The target is a TPM domain-containing protein from unclassified Candidatus Omnitrophota.

Target sequence (residues written without a prefix): MVKYLDKNSEAEVTAAIRRAEHKTSGEIRVHLRRKCKGDVFEAARKIFHKLRMHKTKHRNAVLIYVALDSRQFAVLGDRGIHEKVGDLFWKETRDKMKSLFSQARVKEAIVAGVMDAGEKLKYYFPTEKADKNELSDTITAD

Starting antibody Fv (heavy chain H:, light chain L:, each numbered sequentially): VH: EVQLEQSGAELMKPGASVKISCKATGYKFKWFPTEWIKQRPGHSLEWIGEIYPMYDTSYYNEKVKGKVTFTADASSNTAYMQLSSLTSEDSAVYYCARDDKGGFYWGQGTTLTVSS VL: DIELTQSPATLSVTPGDSVSLSCRASQSVKDSLHWYQQKSHESPRLLIKYASESVSGIPSRFSGSGSGTDFTLSINSVETEDFGVYFCQQDLKDTDTFGGGTKLDIK

Folding the sequences together gives this model.
């Protein structure tokens, strides 16, 4: 069981990840924690490496990092994504998530972020023949 | 051109510590993991682990836990591996490598001999 | 850890022969399997990545195939410069692992 989601919410997020990944060769992961001290993007980068998310074939993994009590989140794409797009690529995704978080709709915000990331990645990283899930877990927490 | 230049051969006594360096040129060192691999004569290659300077994090093979420490200096584009409490089983050639989009691109190797 | 078993351990051939080297994984590594050549007193050189993808600067006589647990490196018309040891590597999960190697000797 993931620390900060009930079983139904965890199942919905997991299913959303699988659906989003069906559309793209990119891999999407969610990391949850209670609080984040300091810069949320720097914290997300450390988790990204700890989870070995840089080990994808196209360097196109995406981490959705959420610090629930700190009300902070980050959407972090790997170098392969950054090479194809600019800094504003995730803005719409972040805006959708921020809106839902402000309404205390946590699971929905995460699902929206996952599904939106999948649609955006589909354009640049469509599903390839024999694409496989390269990372171990879909949701992690600390 | 991408290059990984390792420090020279080391002859050490059992119980000592040694630090091997790996200087990177021709790429953005901070943005790539640096891999470390051990090769003993008559044995397969053994992955030791990696350091990712961008994230200031390291990931170690469980088999070398407590033996090995990675550091990096982004200002000099240099990764380091320290081996402690040396034994004859640490005698090997040690490689650094860059991991980028599948597979490794290797340095020239550093021979470590631990002799009593 | 995922074990990689290479066979044969040694293969003796005459230049001009075509050969196949095997790497078998203890569990699926999907296509995250890479091949290296190591000549005497040299560091390994990447030959094939992701089971079958070519690498810039590697002669076309080298090719790879397979997925999951069974992988093959093929060398069409071996040249004298090809003698050495060949390793497979997987990097799918947690710990990267290497096969024990196949030594390609001149007959």

The structures and outcomes below come from a structural model and, however plausible, have not been checked by experiment.

Step 1 makes the substitution H:K101Y in CDR-H3, and predicted binding is greatly reduced. The lysine sits near R79, an unfavorable pairing of positive charges. Tyrosine would remove that repulsion, yet the model cannot place the variant reliably, and the contacts do not say why. The starting design remains the current lead.

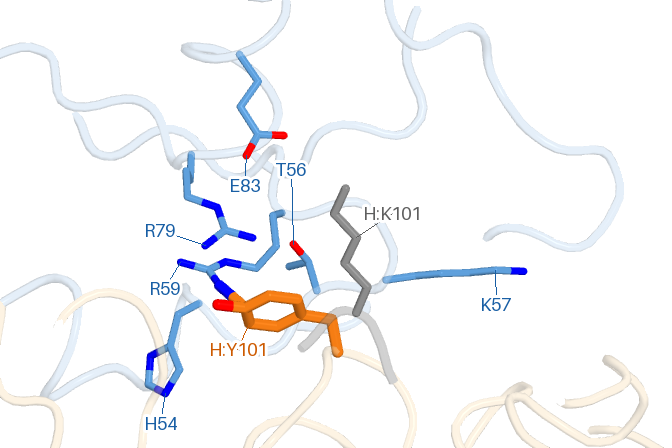
H:K101Y near K57, R59 and R79, with the old side chain in gray, the new one in orange and target residues in blue. Only one of the repeated predictions is pictured each time, with dashes for its possible hydrogen bonds; the discussion ignores those that don't recur across predictions.

Step 2, H:M54W in CDR-H2, ranks far worse. The methionine has no lasting contact with the target, and with tryptophan the binding mode becomes uncertain. The larger ring may be hard to accommodate in the loop as it stands. The substitution is dropped.

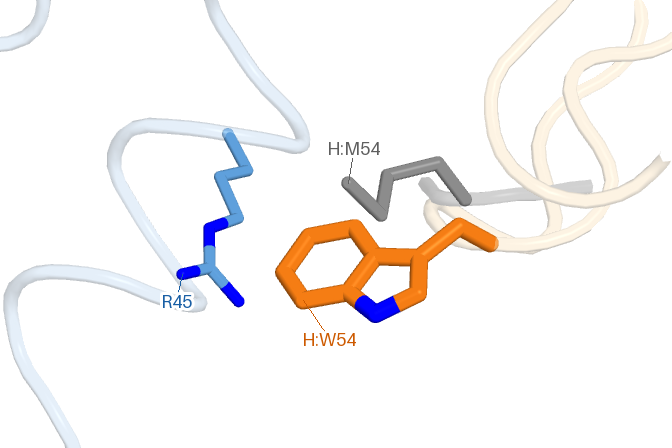
H:M54W near R45, with the variant overlaid on the earlier pose.

Step 3 tries L:Y50T in CDR-L2, which is predicted to be very harmful. The tyrosine lies against K57, where an aromatic ring can support a long lysine side chain. Threonine is probably too short to do the same, and no dependable complex emerges. The current lead stands.

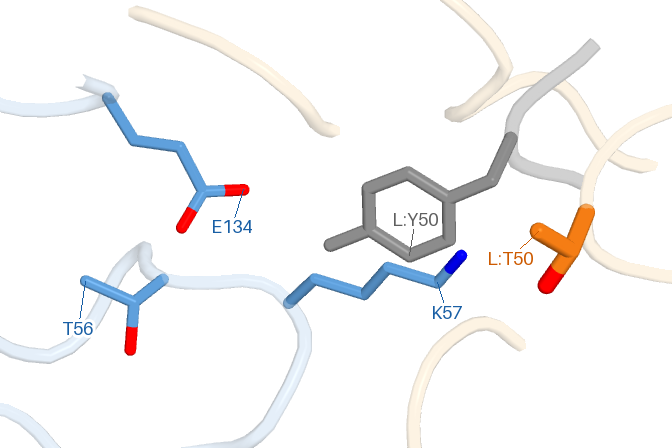
L:Y50T beside T56, K57 and E134.

Step 4 combines H:F32L, H:D100A and L:D96N, and predicted affinity decreases sharply. In the current lead, H:F32 of CDR-H1 rests against R79, H:D100 grazes it, and L:D96 of CDR-L3 forms salt bridges with R52 and K55. The variant has no well-defined placement and is discarded. Removing acids that face basic residues is a plausible cause, but the three substitutions cannot be separated.

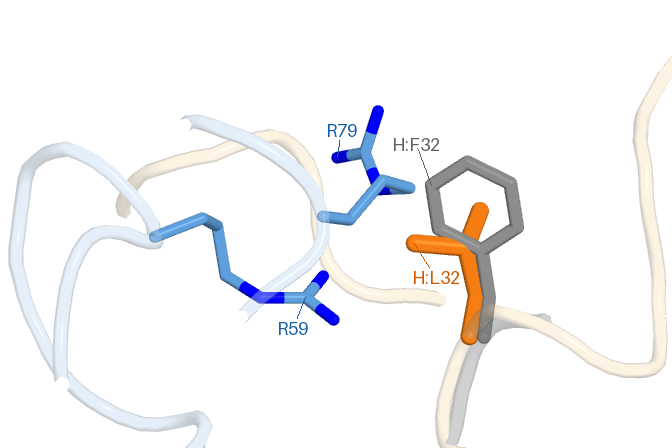
H:F32L near R59 and R79, with the variant overlaid on the earlier pose.

With H:Y55M, H:S58D and L:L92H in step 5, predicted binding is essentially unchanged. In CDR-H2, the methionine keeps the tyrosine's contact with R45 and also reaches the hydrophobic F48 and L76, while H:D58 only brushes H49, as the serine did. L:H92 loses most of the leucine's contact with E134. Elsewhere, H:W31 meets E83 and H:Y52 gains a hydrogen bond to D78. Gains and losses may cancel, and nothing is carried forward.

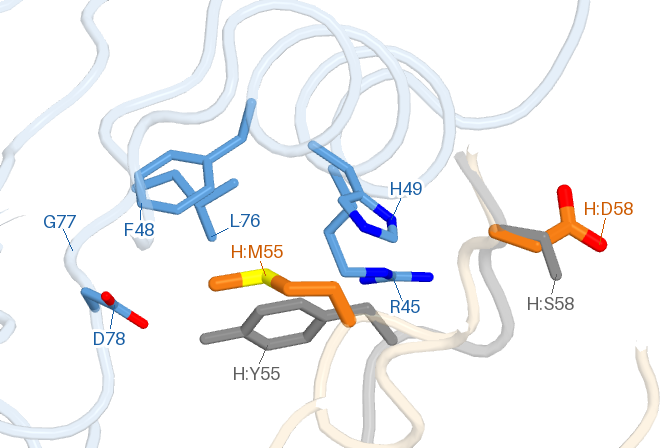
H:Y55M and H:S58D near R45, F48, H49 and L76, with the old binder overlaid on the new pose.

Step 6 introduces H:P33I, H:E50Y and H:Y55E, and the variant is predicted to bind much more weakly. Beforehand, H:P33 skims H54, H:Y55 leans on R45, and H:E50 hydrogen-bonds to H49 and H54 and pairs with R52. Afterwards the model finds no convincing arrangement. A bulky ring at H:50 could crowd the histidines, though either other substitution could be responsible. The current lead is kept.

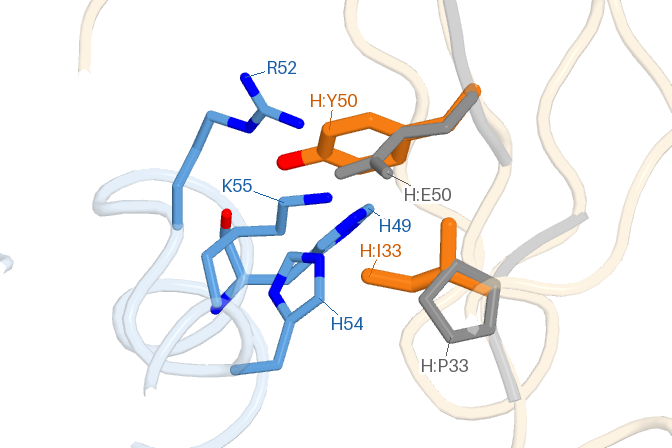
H:E50Y and H:P33I near H49, R52, H54 and K55, with the variant overlaid on the earlier pose.

In step 7, H:F32Y, H:P33T and H:M54W go in together, and predicted affinity increases greatly. Where methionine made no stable contact, H:W54 lies against R79 and H82, both good partners for an aromatic ring. H:Y32 has only glancing contact with R59 and R79, looser than the phenylalanine's with R79, and H:T33 skims H54 as the proline did. H:W31 gains a backbone hydrogen bond to R79 and contact with E83. H:E50 picks up a salt bridge to K55, while L:D31 loses its bridge to K57.

Since H:M54W alone was predicted to be harmful, the CDR-H1 substitutions may reshape that loop so the tryptophan can settle. The gain belongs to the combination, which becomes the current lead.

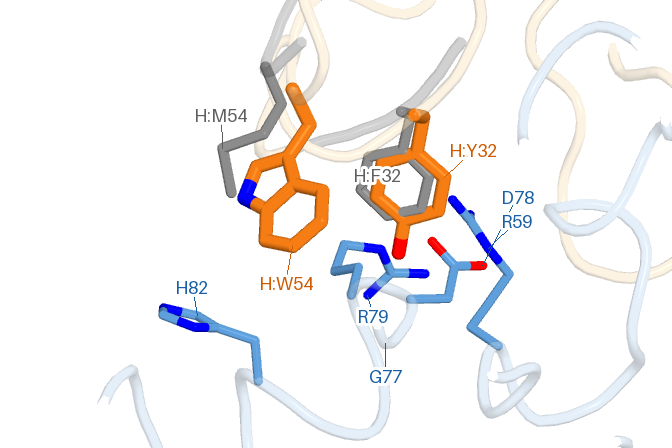
H:M54W and H:F32Y near R59, R79 and H82, with the old binder overlaid on the new pose.

Step 8 applies H:K101Y to this background, and predicted binding is improved. The lysine only grazes K57 and R79, whereas the tyrosine nestles against T56, K57 and E134 and hydrogen-bonds to E134. A neutral ring with a hydroxyl suits this mixed-charge patch. H:Y52 gains contact with H49, although the salt bridges from H:E50 to K55 and from L:E53 to K57 disappear. The contrast with step 1 suggests that the tyrosine depends on the substitutions of step 7. It joins the current lead.

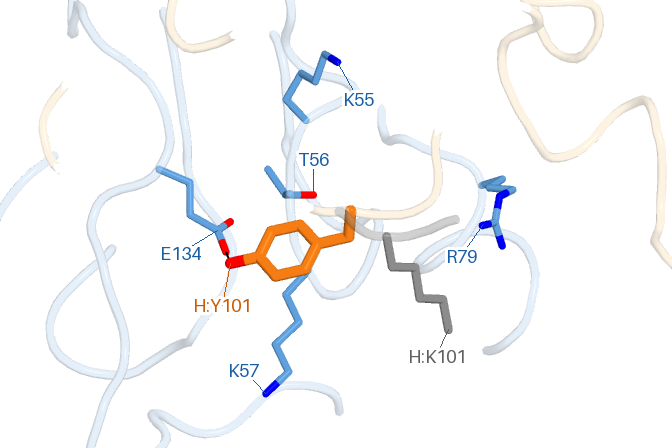
H:K101Y among T56, K57, R79 and E134.

Step 9, with H:Y55M, H:Y101R and H:G103Y, ranks worse. In the current lead, H:Y55 covers R45, F48 and L76 and hydrogen-bonds to the backbone of G77. Methionine loses L76 and G77, though its backbone bonds to R45. H:R101 forms a salt bridge with E134 and still meets K57, but gives up T56. H:103 stays clear of the target either way, and H:Y52 loses its contact with H49. The new salt bridge apparently does not make up for the lost packing, so the set is dropped.

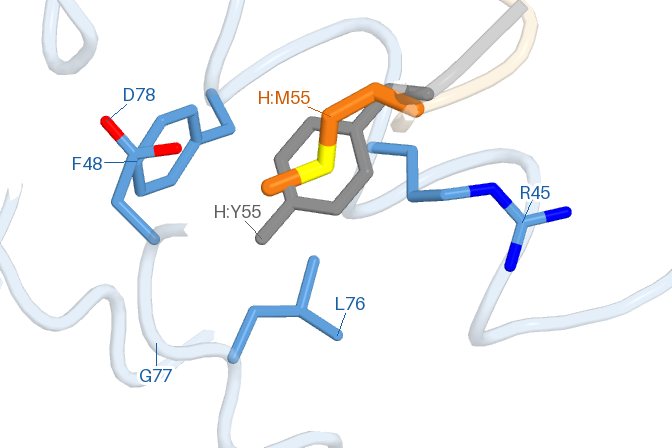
H:Y55M beside R45, F48, L76 and G77.

Step 10 brings together H:Y55M, H:Y101K and L:D91I, which are predicted to be very harmful as a set. Methionine retains R45, F48 and L76, again trading the bond to G77 for one to R45. H:K101 holds none of the tyrosine's contacts. In CDR-L3, isoleucine cannot keep the aspartate's salt bridge with K55 and merely brushes R52. K55 pairs with H:E35 and H:E50 instead, while H:W31, H:T33 and H:Y52 lose contacts with R59, H54 and H49, respectively. Undoing step 8 probably explains part of the drop, and the current lead stays.

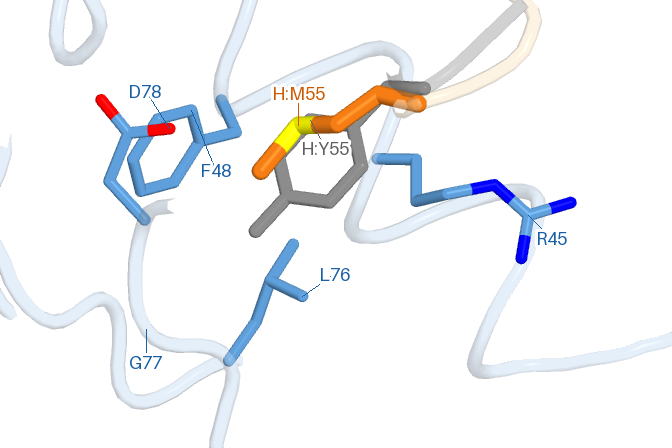
H:Y55M near R45, F48, L76 and D78.

After H:Y52P in step 11, the design is predicted to bind far more weakly. This CDR-H2 tyrosine sits against H49 and H54 and hydrogen-bonds to R59 and D78. Proline offers neither the aromatic ring nor the hydroxyl and may distort the loop. The variant cannot be positioned with any certainty, and tyrosine is retained.

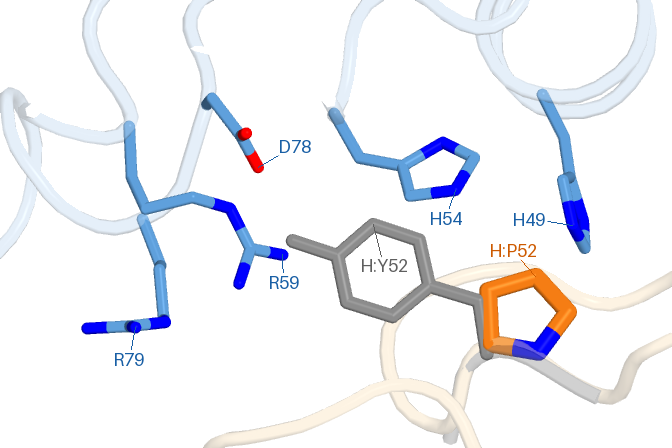
H:Y52P near H49, H54, R59 and D78, with the variant overlaid on the earlier pose.

Step 12 makes H:W54D, and predicted affinity decreases steeply. Aspartate might seem a match for R79, but it removes the broad surface that tryptophan presents to R79 and H82 and puts a negative charge near D78. No reliable complex results, suggesting that in this background the site needs a ring more than an opposite charge. Tryptophan stays.

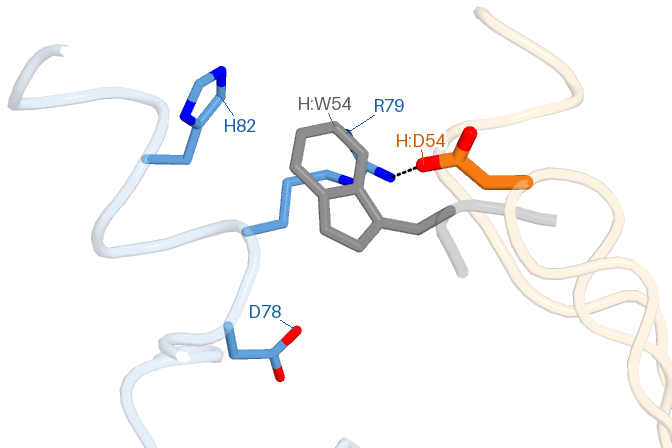
H:W54D beside D78, R79 and H82.

Step 13, H:E50S in CDR-H2, is predicted to be helpful. Serine keeps the hydrogen bond to H49 but gives up the glutamate's packing there, its bond to H54 and its salt bridge with R52. The contacts alone do not explain the gain. A small neutral side chain may be cheaper to bury, especially with L:D96 available to pair with R52. This variant becomes the current lead.

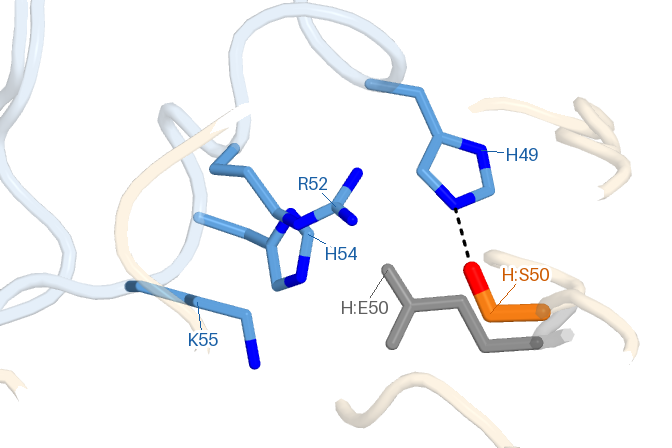
H:E50S near H49, R52, H54 and K55.

Step 14 combines H:Y52K, H:S58G and L:D91S, and ranks far worse. It removes the ring that engages H49, H54, R59 and D78, the serine's faint contact with H49, and the acid that pairs with K55. The model yields no trustworthy placement. The losses at H:52 and L:91 are the likelier causes, in line with steps 10 and 11, though neither is isolated here. The set is discarded.

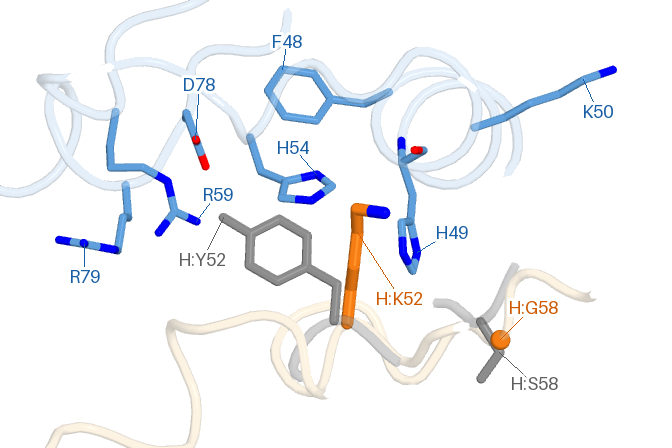
H:Y52K and H:S58G near H49, H54, R59 and D78, with the variant overlaid on the earlier pose.

The best design is the one from step 13, carrying H:F32Y, H:P33T, H:E50S, H:M54W and H:K101Y with the light chain unchanged. It ranks far better than the start, and its interface is modelled with confidence.

Final sequences: VH: EVQLEQSGAELMKPGASVKISCKATGYKFKWYTTEWIKQRPGHSLEWIGSIYPWYDTSYYNEKVKGKVTFTADASSNTAYMQLSSLTSEDSAVYYCARDDYGGFYWGQGTTLTVSS VL: DIELTQSPATLSVTPGDSVSLSCRASQSVKDSLHWYQQKSHESPRLLIKYASESVSGIPSRFSGSGSGTDFTLSINSVETEDFGVYFCQQDLKDTDTFGGGTKLDIK

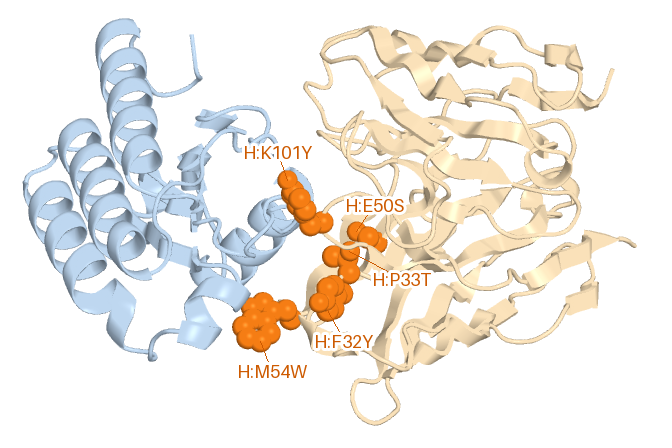
The whole final complex, with the target in pale blue, the binder in pale orange and side chains that differ from the start as orange spheres.

Against this largely basic surface, the predictions favor aromatic side chains supported by selected acids. H:Y52 engages H49, H54, R59 and D78, while H:W54 and H:W31 flank R79 and reach H82 and E83, respectively. H:Y101 covers T56, K57 and, in the final model, N133, which L:Y50 also meets. H:Y55 covers R45, F48 and L76, where methionine may be tolerable but shows no advantage. The favored acids are L:D91 and H:D99 opposite K55, and L:D96 opposite R52. At H:50, a small polar residue that bonds to H49 is preferred to glutamate.

The predictions argue against replacing the rings at H:52, H:54 and H:101 with charged residues, putting proline at H:52, or shortening L:Y50 to threonine. They also caution against neutralizing the CDR-L3 acids, though that evidence comes only from combined substitutions. Background matters too: H:W54 and H:Y101 are each disfavored alone in the starting design, and are favored only in designs that also carry H:Y32 and H:T33.